Client: The target is galactosyldiacylglycerol synthase from Betaproteobacteria.

Target sequence: MITLKDKSTNRWLGQISYAQLKFLNDELLAEHKDDQDYKIDRDALDTLKARGADLHLAAILDKAMGDKEEIAFYWIKS

Starting nanobody, numbered sequentially: EVQLVESGGGLVQPGGSLRLSCAASGFTFSIYYMSWVRQAPGKGLEWIGVIKTRGRTEYNPSLKSLVTISRDNSKNTLYLQMNSLRAEDTATYYCARAKILLDLSSLDGLDIWGQGTTVTVSS

Predicted complex (target, then binder):
């Protein structure tokens, strides 16, 4: 399982599958090679949904973003 | 087959204007970010800007006053409007399909490129 955490607060955001992590990696260009960090804004999240983010992944990211213009998060194996 | 085909290049006088088009086929255009890049003779690639799926744009700050990127998702077409052209704007102009970019100015997120269209600014 993969755990997502907020980069600024280290809050637990949710757990995702390896398939959902692969989707994130395939759709987003990370800042650095082998980076486990992501930063997305509302436009990026809406585009991820349009390109096939499943409901579970979308719900985690929607809740994490809330009213903000963007979020930064990272993943760890759990 | 995924294709991007630029058109509208040519010779233009200094101070002139030109609109380039990029026709997209073989993919769902409306859900991809799209970008313009140029390469002057003997120079490296220069990122011009990116347009998001709903039309928001980000530009290279040094080019922002000269260019406008737009898209028509119903026609699968990306546009680059250029105004007040100068000799240094002579280049080959490429359209490219973009991933969702964490750094919107990155060339590394451009996965499909057109063949380019040449703009020459000369009296």

Consultant: The structures are computed, so every effect on binding is a prediction rather than a measurement.

Client: What does Y32K do in the binder's CDR1?

Consultant: Predicted binding is weaker. Neither version has a reliable placement on the target, so contacts cannot explain the loss. The starting design remains the parent, the one each round builds on.

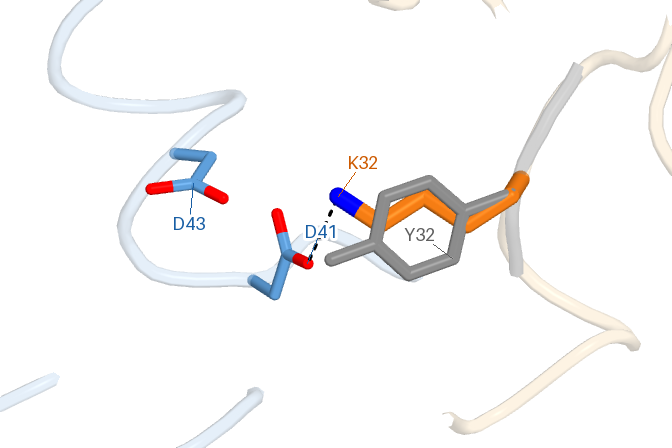
Y32K near target D41 and D43, with the old binder laid onto the new pose (old side chain gray, new orange, target blue). The close-ups each come from a single predicted structure, whose polar contacts are dashed; the text goes by what most predictions agree on, which may be fewer bonds.

Client: And T53P, in CDR2?

Consultant: Predicted binding is about the same. The pose is still uncertain, and the substitution is dropped.

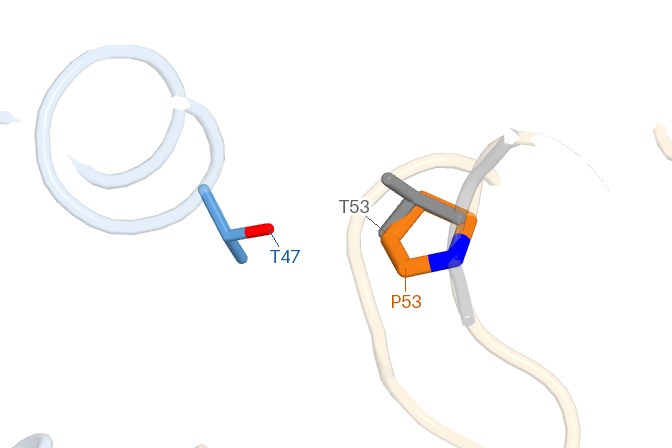
T53P beside target T47.

Client: What about I100N+L102W+D103N in CDR3?

Consultant: That is a predicted gain, and it becomes the parent. A defined pose appears: binder N100 rests against target E27 and hydrogen-bonds to the L29 backbone, which isoleucine's side chain could not do. Binder W102 covers target L28, L29 and A30, while N103 finds no lasting partner. This round cannot separate their contributions.

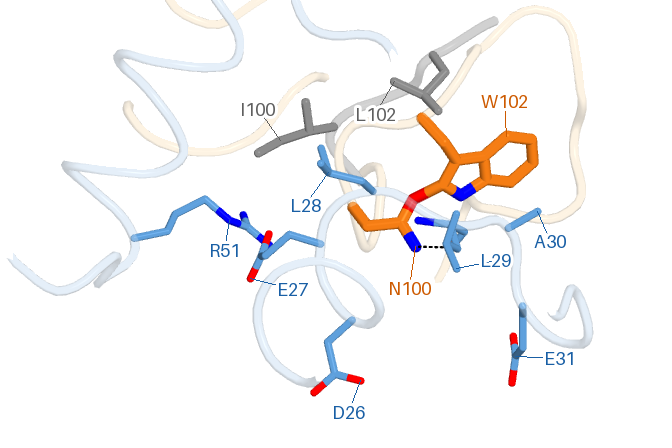
I100N+L102W with target D26 through E31 and R51.

Client: How does Y32F+T53I+R54L compare?

Consultant: It comes out about level in the calculation and is not kept. Binder F32 meets target R51 as tyrosine does. In CDR2, I53 still touches target T47 but loses the hydrogen bonds to D43 and T47, and L54 gives up the salt bridge to target D46. The pose shifts and some CDR3 contacts go, though new salt bridges from binder K52 and R56 to target D43 may compensate.

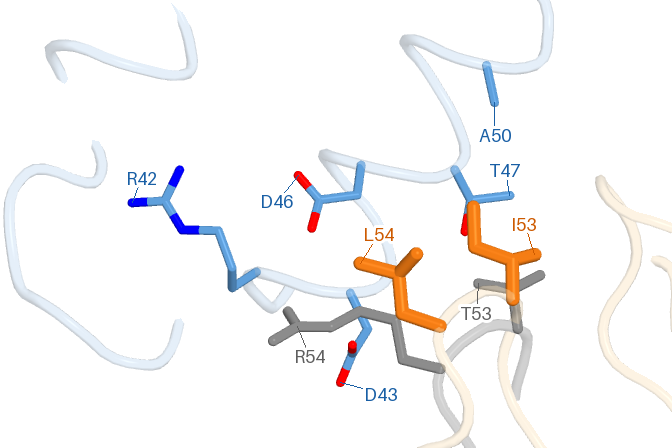
T53I+R54L with target D43, D46 and T47.

Client: Y33K+K52Q+D108G changes all three CDRs. What happens?

Consultant: A large predicted loss, with no dependable pose. In the parent, Y33 hydrogen-bonds to target D43 and touches T47, while K52 pairs with target D41. Binder D108 has no steady contact, so losing the other two side chains seems the likelier cause.

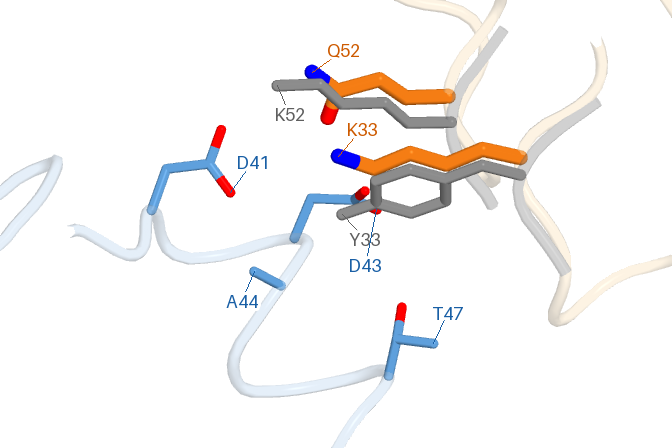
Y33K+K52Q with target D41, D43, A44 and T47.

Client: And I31D+T53H+R54H?

Consultant: Predicted binding is much weaker, and the placement becomes uncertain. The parent's I31 lies against target A50 and R51, while its T53 and R54 make polar contacts along the same helix. All three change, so no single cause stands out.

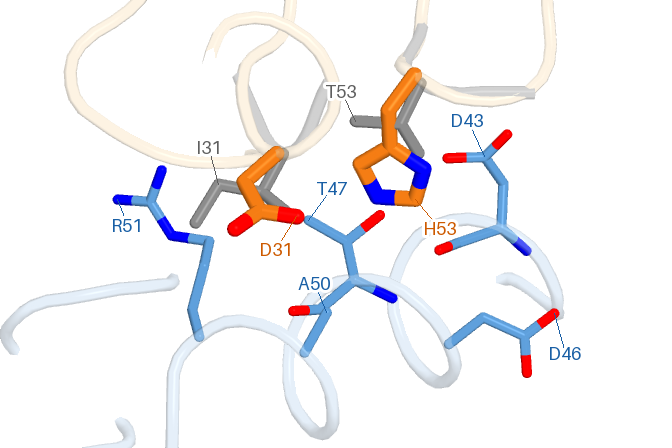
I31D+T53H laid onto the parent's pose, with target D43, T47, A50 and R51.

Client: What comes of I31T+Y33M+N100Y?

Consultant: It is a poorer predicted binder, without a settled pose. Methionine lacks the hydroxyl binder Y33 can offer target D43, and tyrosine replaces the small N100 amide beside the target's L29 backbone. Either could matter, as could reduced packing at binder position 31.

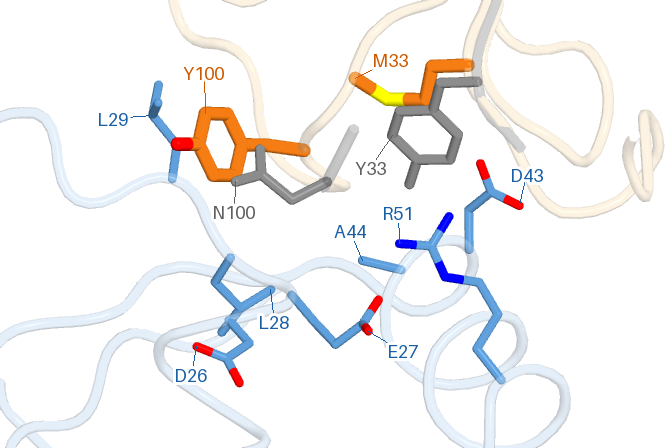
Y33M+N100Y with target E27, L29, D43 and A44.

Client: How about I31Q+T53N+L101I?

Consultant: The calculation strongly disfavors it and gives no reliable pose. The parent's L101 makes a backbone hydrogen bond with target E27 and nestles among L28, A44, T47 and L48. Isoleucine branches closer to the backbone and may fit this largely nonpolar patch poorly, but the other substitutions cloud that inference.

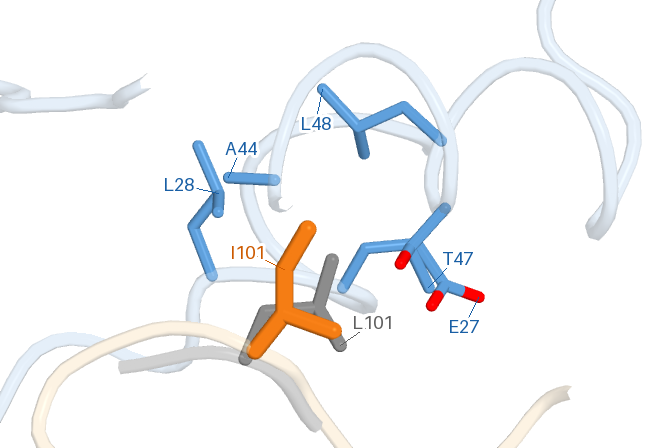
L101I among target E27, L28, A44, T47 and L48.

Client: What does W102L do alone?

Consultant: Predicted binding is much stronger, making this the parent. Tryptophan spreads over target L28, L29 and A30, whereas leucine touches just L28 and forms a backbone-to-backbone hydrogen bond with it. Binder N100 moves its packing from target E27 to L29 and A30, although binder K99 loses its salt bridge to E31. The smaller side chain probably lets the backbones approach. Since this restores the starting leucine, I100N+D103N are enough for the predicted gain over the start.

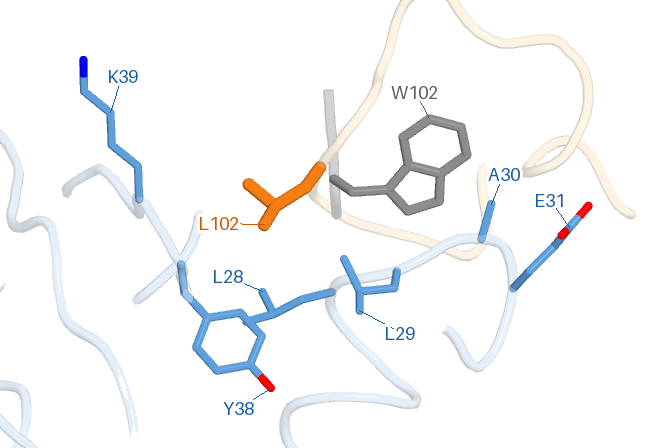
W102L with target L28, L29, A30 and E31.

Client: And R54H+R56Y+L101Y?

Consultant: A much poorer predicted binder, with no trustworthy placement. Tyrosine may be too bulky for the patch binder L101 fills. However, the binder also loses R54's salt bridge to target D46 and R56's glancing contacts with D41 and D43.

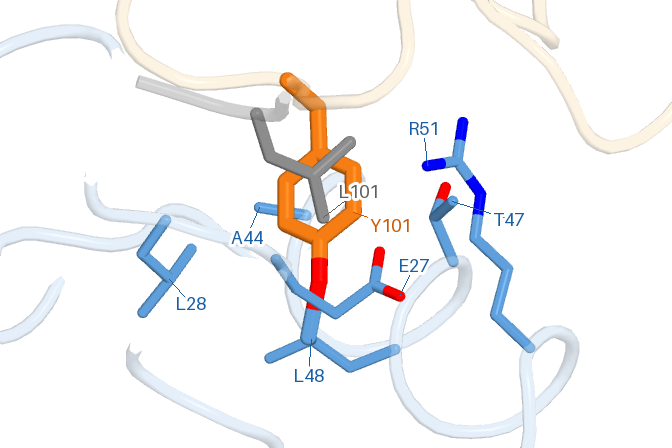
L101Y among target L28, A44, T47 and L48.

Client: What about T53D?

Consultant: Predicted binding weakens. Aspartate keeps a hydrogen bond to target T47, but binder Y33 and N100 lose theirs to the backbones of target A44 and D26. A negative charge near target D43 may unsettle the fit, despite new salt bridges to that residue from binder K52 and R56.

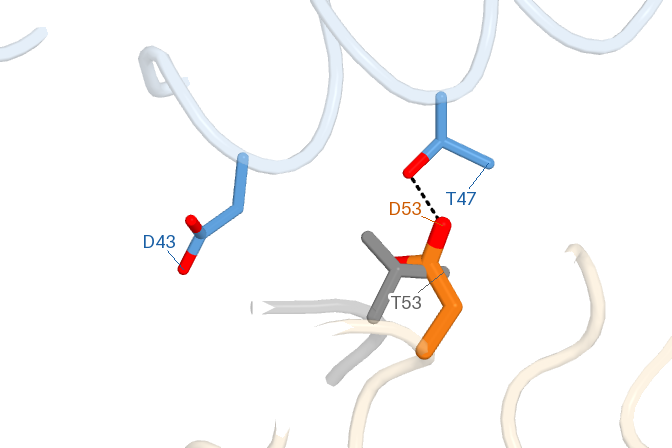
T53D beside target D43 and T47.

Client: How does I31D+T53Y+L102F fare?

Consultant: It brings a large predicted loss and an unresolved pose. The binder trades nonpolar I31, against target A50 and R51, for a charge, and puts rings where compact side chains meet target T47 and L28. Crowding is plausible, though no substitution is isolated.

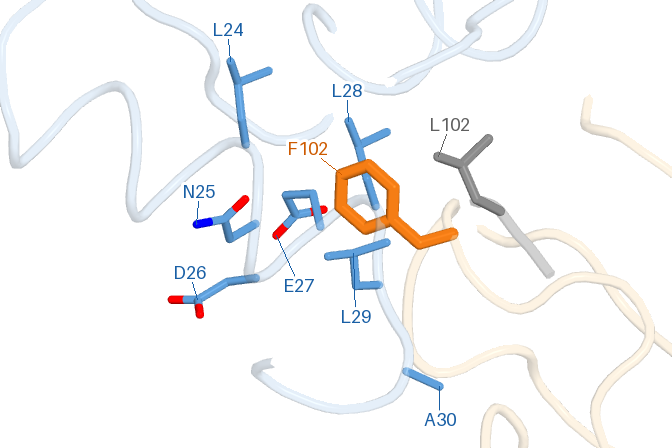
L102F laid onto the parent's pose, with target L24 through A30.

Client: And I31E+R54Y+N100W?

Consultant: Predicted binding is far weaker, with no clear pose. The parent's N100 hydrogen-bonds to the backbone of target D26 and L29, which tryptophan is unlikely to reproduce. The substitutions facing the target helix may also contribute.

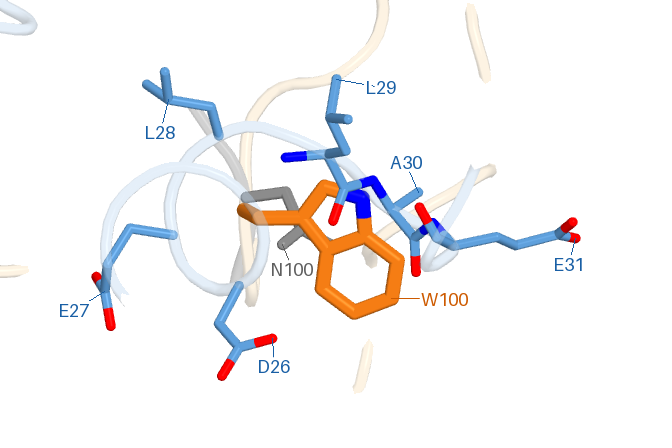
N100W laid onto the parent's pose, with target D26 through E31.

Client: What does K99Q do in CDR3?

Consultant: It is strongly disfavored by the calculation. The residue's backbone hydrogen bond to target R51 survives, but binder N100 loses its bonds to target D26 and L29. Lysine may help position the loop against this acidic surface, though its direct contacts do not explain so large a loss.

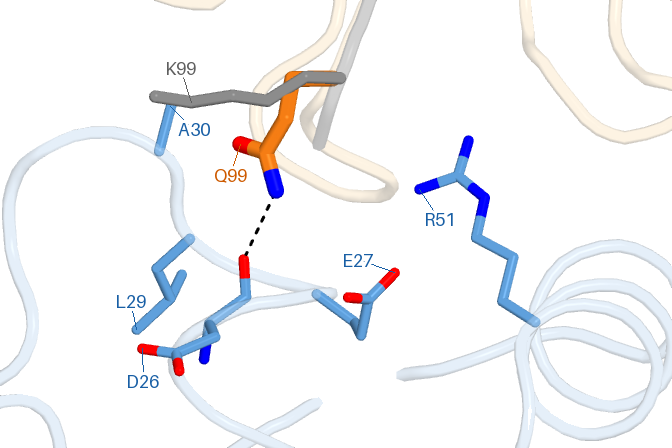
K99Q with target D26, E27, L29, A30 and R51.

Client: And R54F in CDR2?

Consultant: Predicted binding hardly changes, and the parent stays. Phenylalanine gives up the salt bridge to target D46 but lies against D43 and D46, with its backbone hydrogen-bonded to D43. The salt bridge therefore looks replaceable.

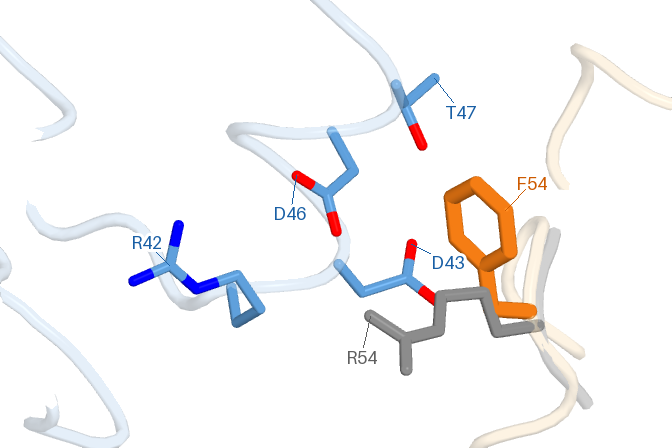
R54F with target R42, D43, D46 and T47.

Client: What about A98R, at the base of CDR3?

Consultant: It is a better predicted binder and becomes the parent. Both alanine and arginine only graze target R51, so the effect seems indirect. Binder L101 gains a backbone-to-backbone hydrogen bond with target L28, while N100 loses its bonds to D26 and L29. Those N100 bonds thus appear dispensable, and their loss alone is unlikely to explain K99Q.

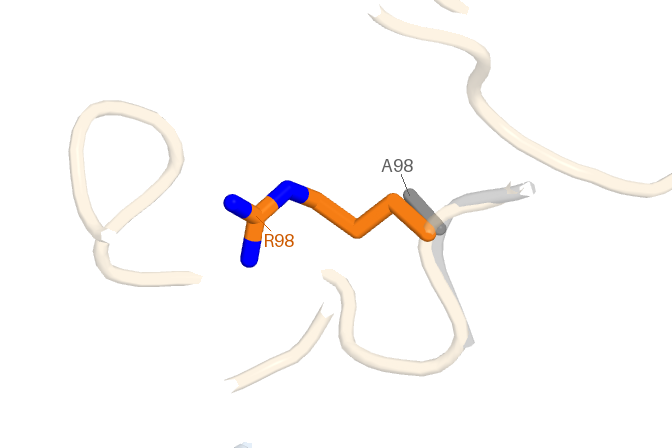
A98R, with no target residue close enough to draw.

Client: How does L102Y compare?

Consultant: Predicted binding is much weaker. Like tryptophan, tyrosine spreads across target L28, L29 and A30 without leucine's backbone bond to L28. Binder L101 also loses its bond to L28, and N100 its packing against L29 and A30. The ring apparently gains surface at its neighbors' expense.

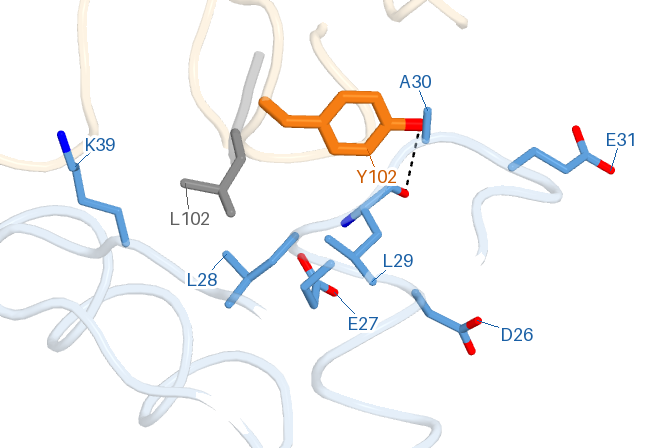
L102Y with target D26 through E31 and K39.

Client: And L102R?

Consultant: This too is a large predicted loss. Arginine hydrogen-bonds to the backbone of target N25 and L29 and covers L28 through A30. Yet binder positions 101 and 102 both lose their backbone bonds to target L28, and N100 shifts toward E27. The new side-chain bonds seem a poor trade for backbone pairing.

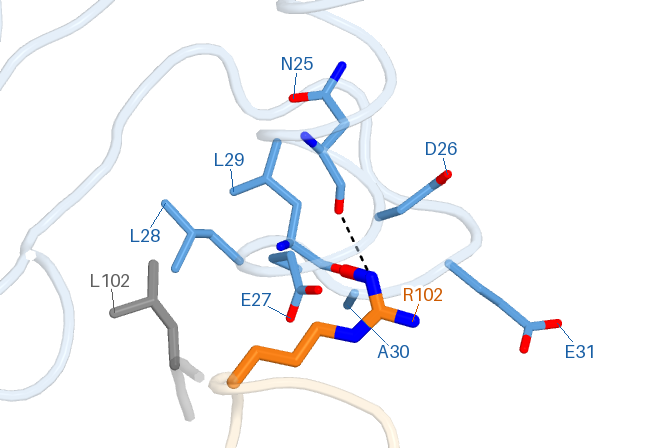
L102R with target N25 through E31.

Client: Which design is best overall?

Consultant: The one carrying A98R+I100N+D103N. It is a far better predicted binder than the start, with a confidently modeled interface.

Its sequence: EVQLVESGGGLVQPGGSLRLSCAASGFTFSIYYMSWVRQAPGKGLEWIGVIKTRGRTEYNPSLKSLVTISRDNSKNTLYLQMNSLRAEDTATYYCARRKNLLNLSSLDGLDIWGQGTTVTVSS

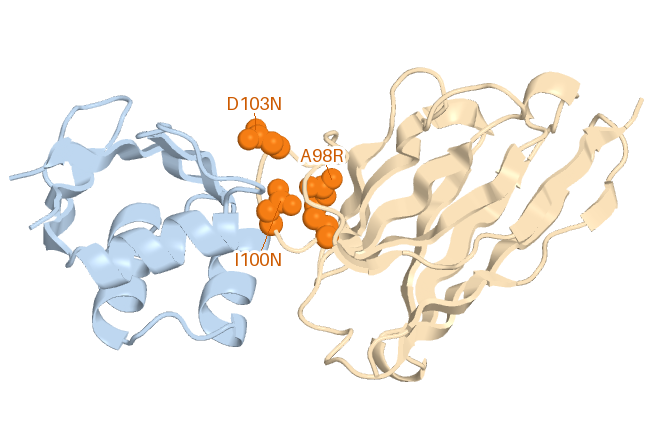
The final complex, target pale blue and binder pale orange, with side chains that differ from the start as orange spheres.

Client: What does this target want from a binder?

Consultant: The predictions favor a CDR3 whose backbone pairs with target E27 and L28. The clearest side-chain preference is leucine at binder position 102, over tryptophan, tyrosine or arginine. Lysine is favored over glutamine at 99, and arginine over alanine at 98. Binder L101 fills a nonpolar patch and compact N100 sits against target L29 and A30, though neither is varied alone.

Along the target's D41 to R51 stretch, the favored binder offers nonpolar I31, aromatic Y32 and Y33, positive K52 opposite D41, and small, neutral T53 hydrogen-bonded to D43 and T47. Binder position 54 accepts arginine or phenylalanine. The predictions argue against aspartate at 53 and, more tentatively because the substitutions come in groups, against polar residues at 31 and rings at 100 or 101.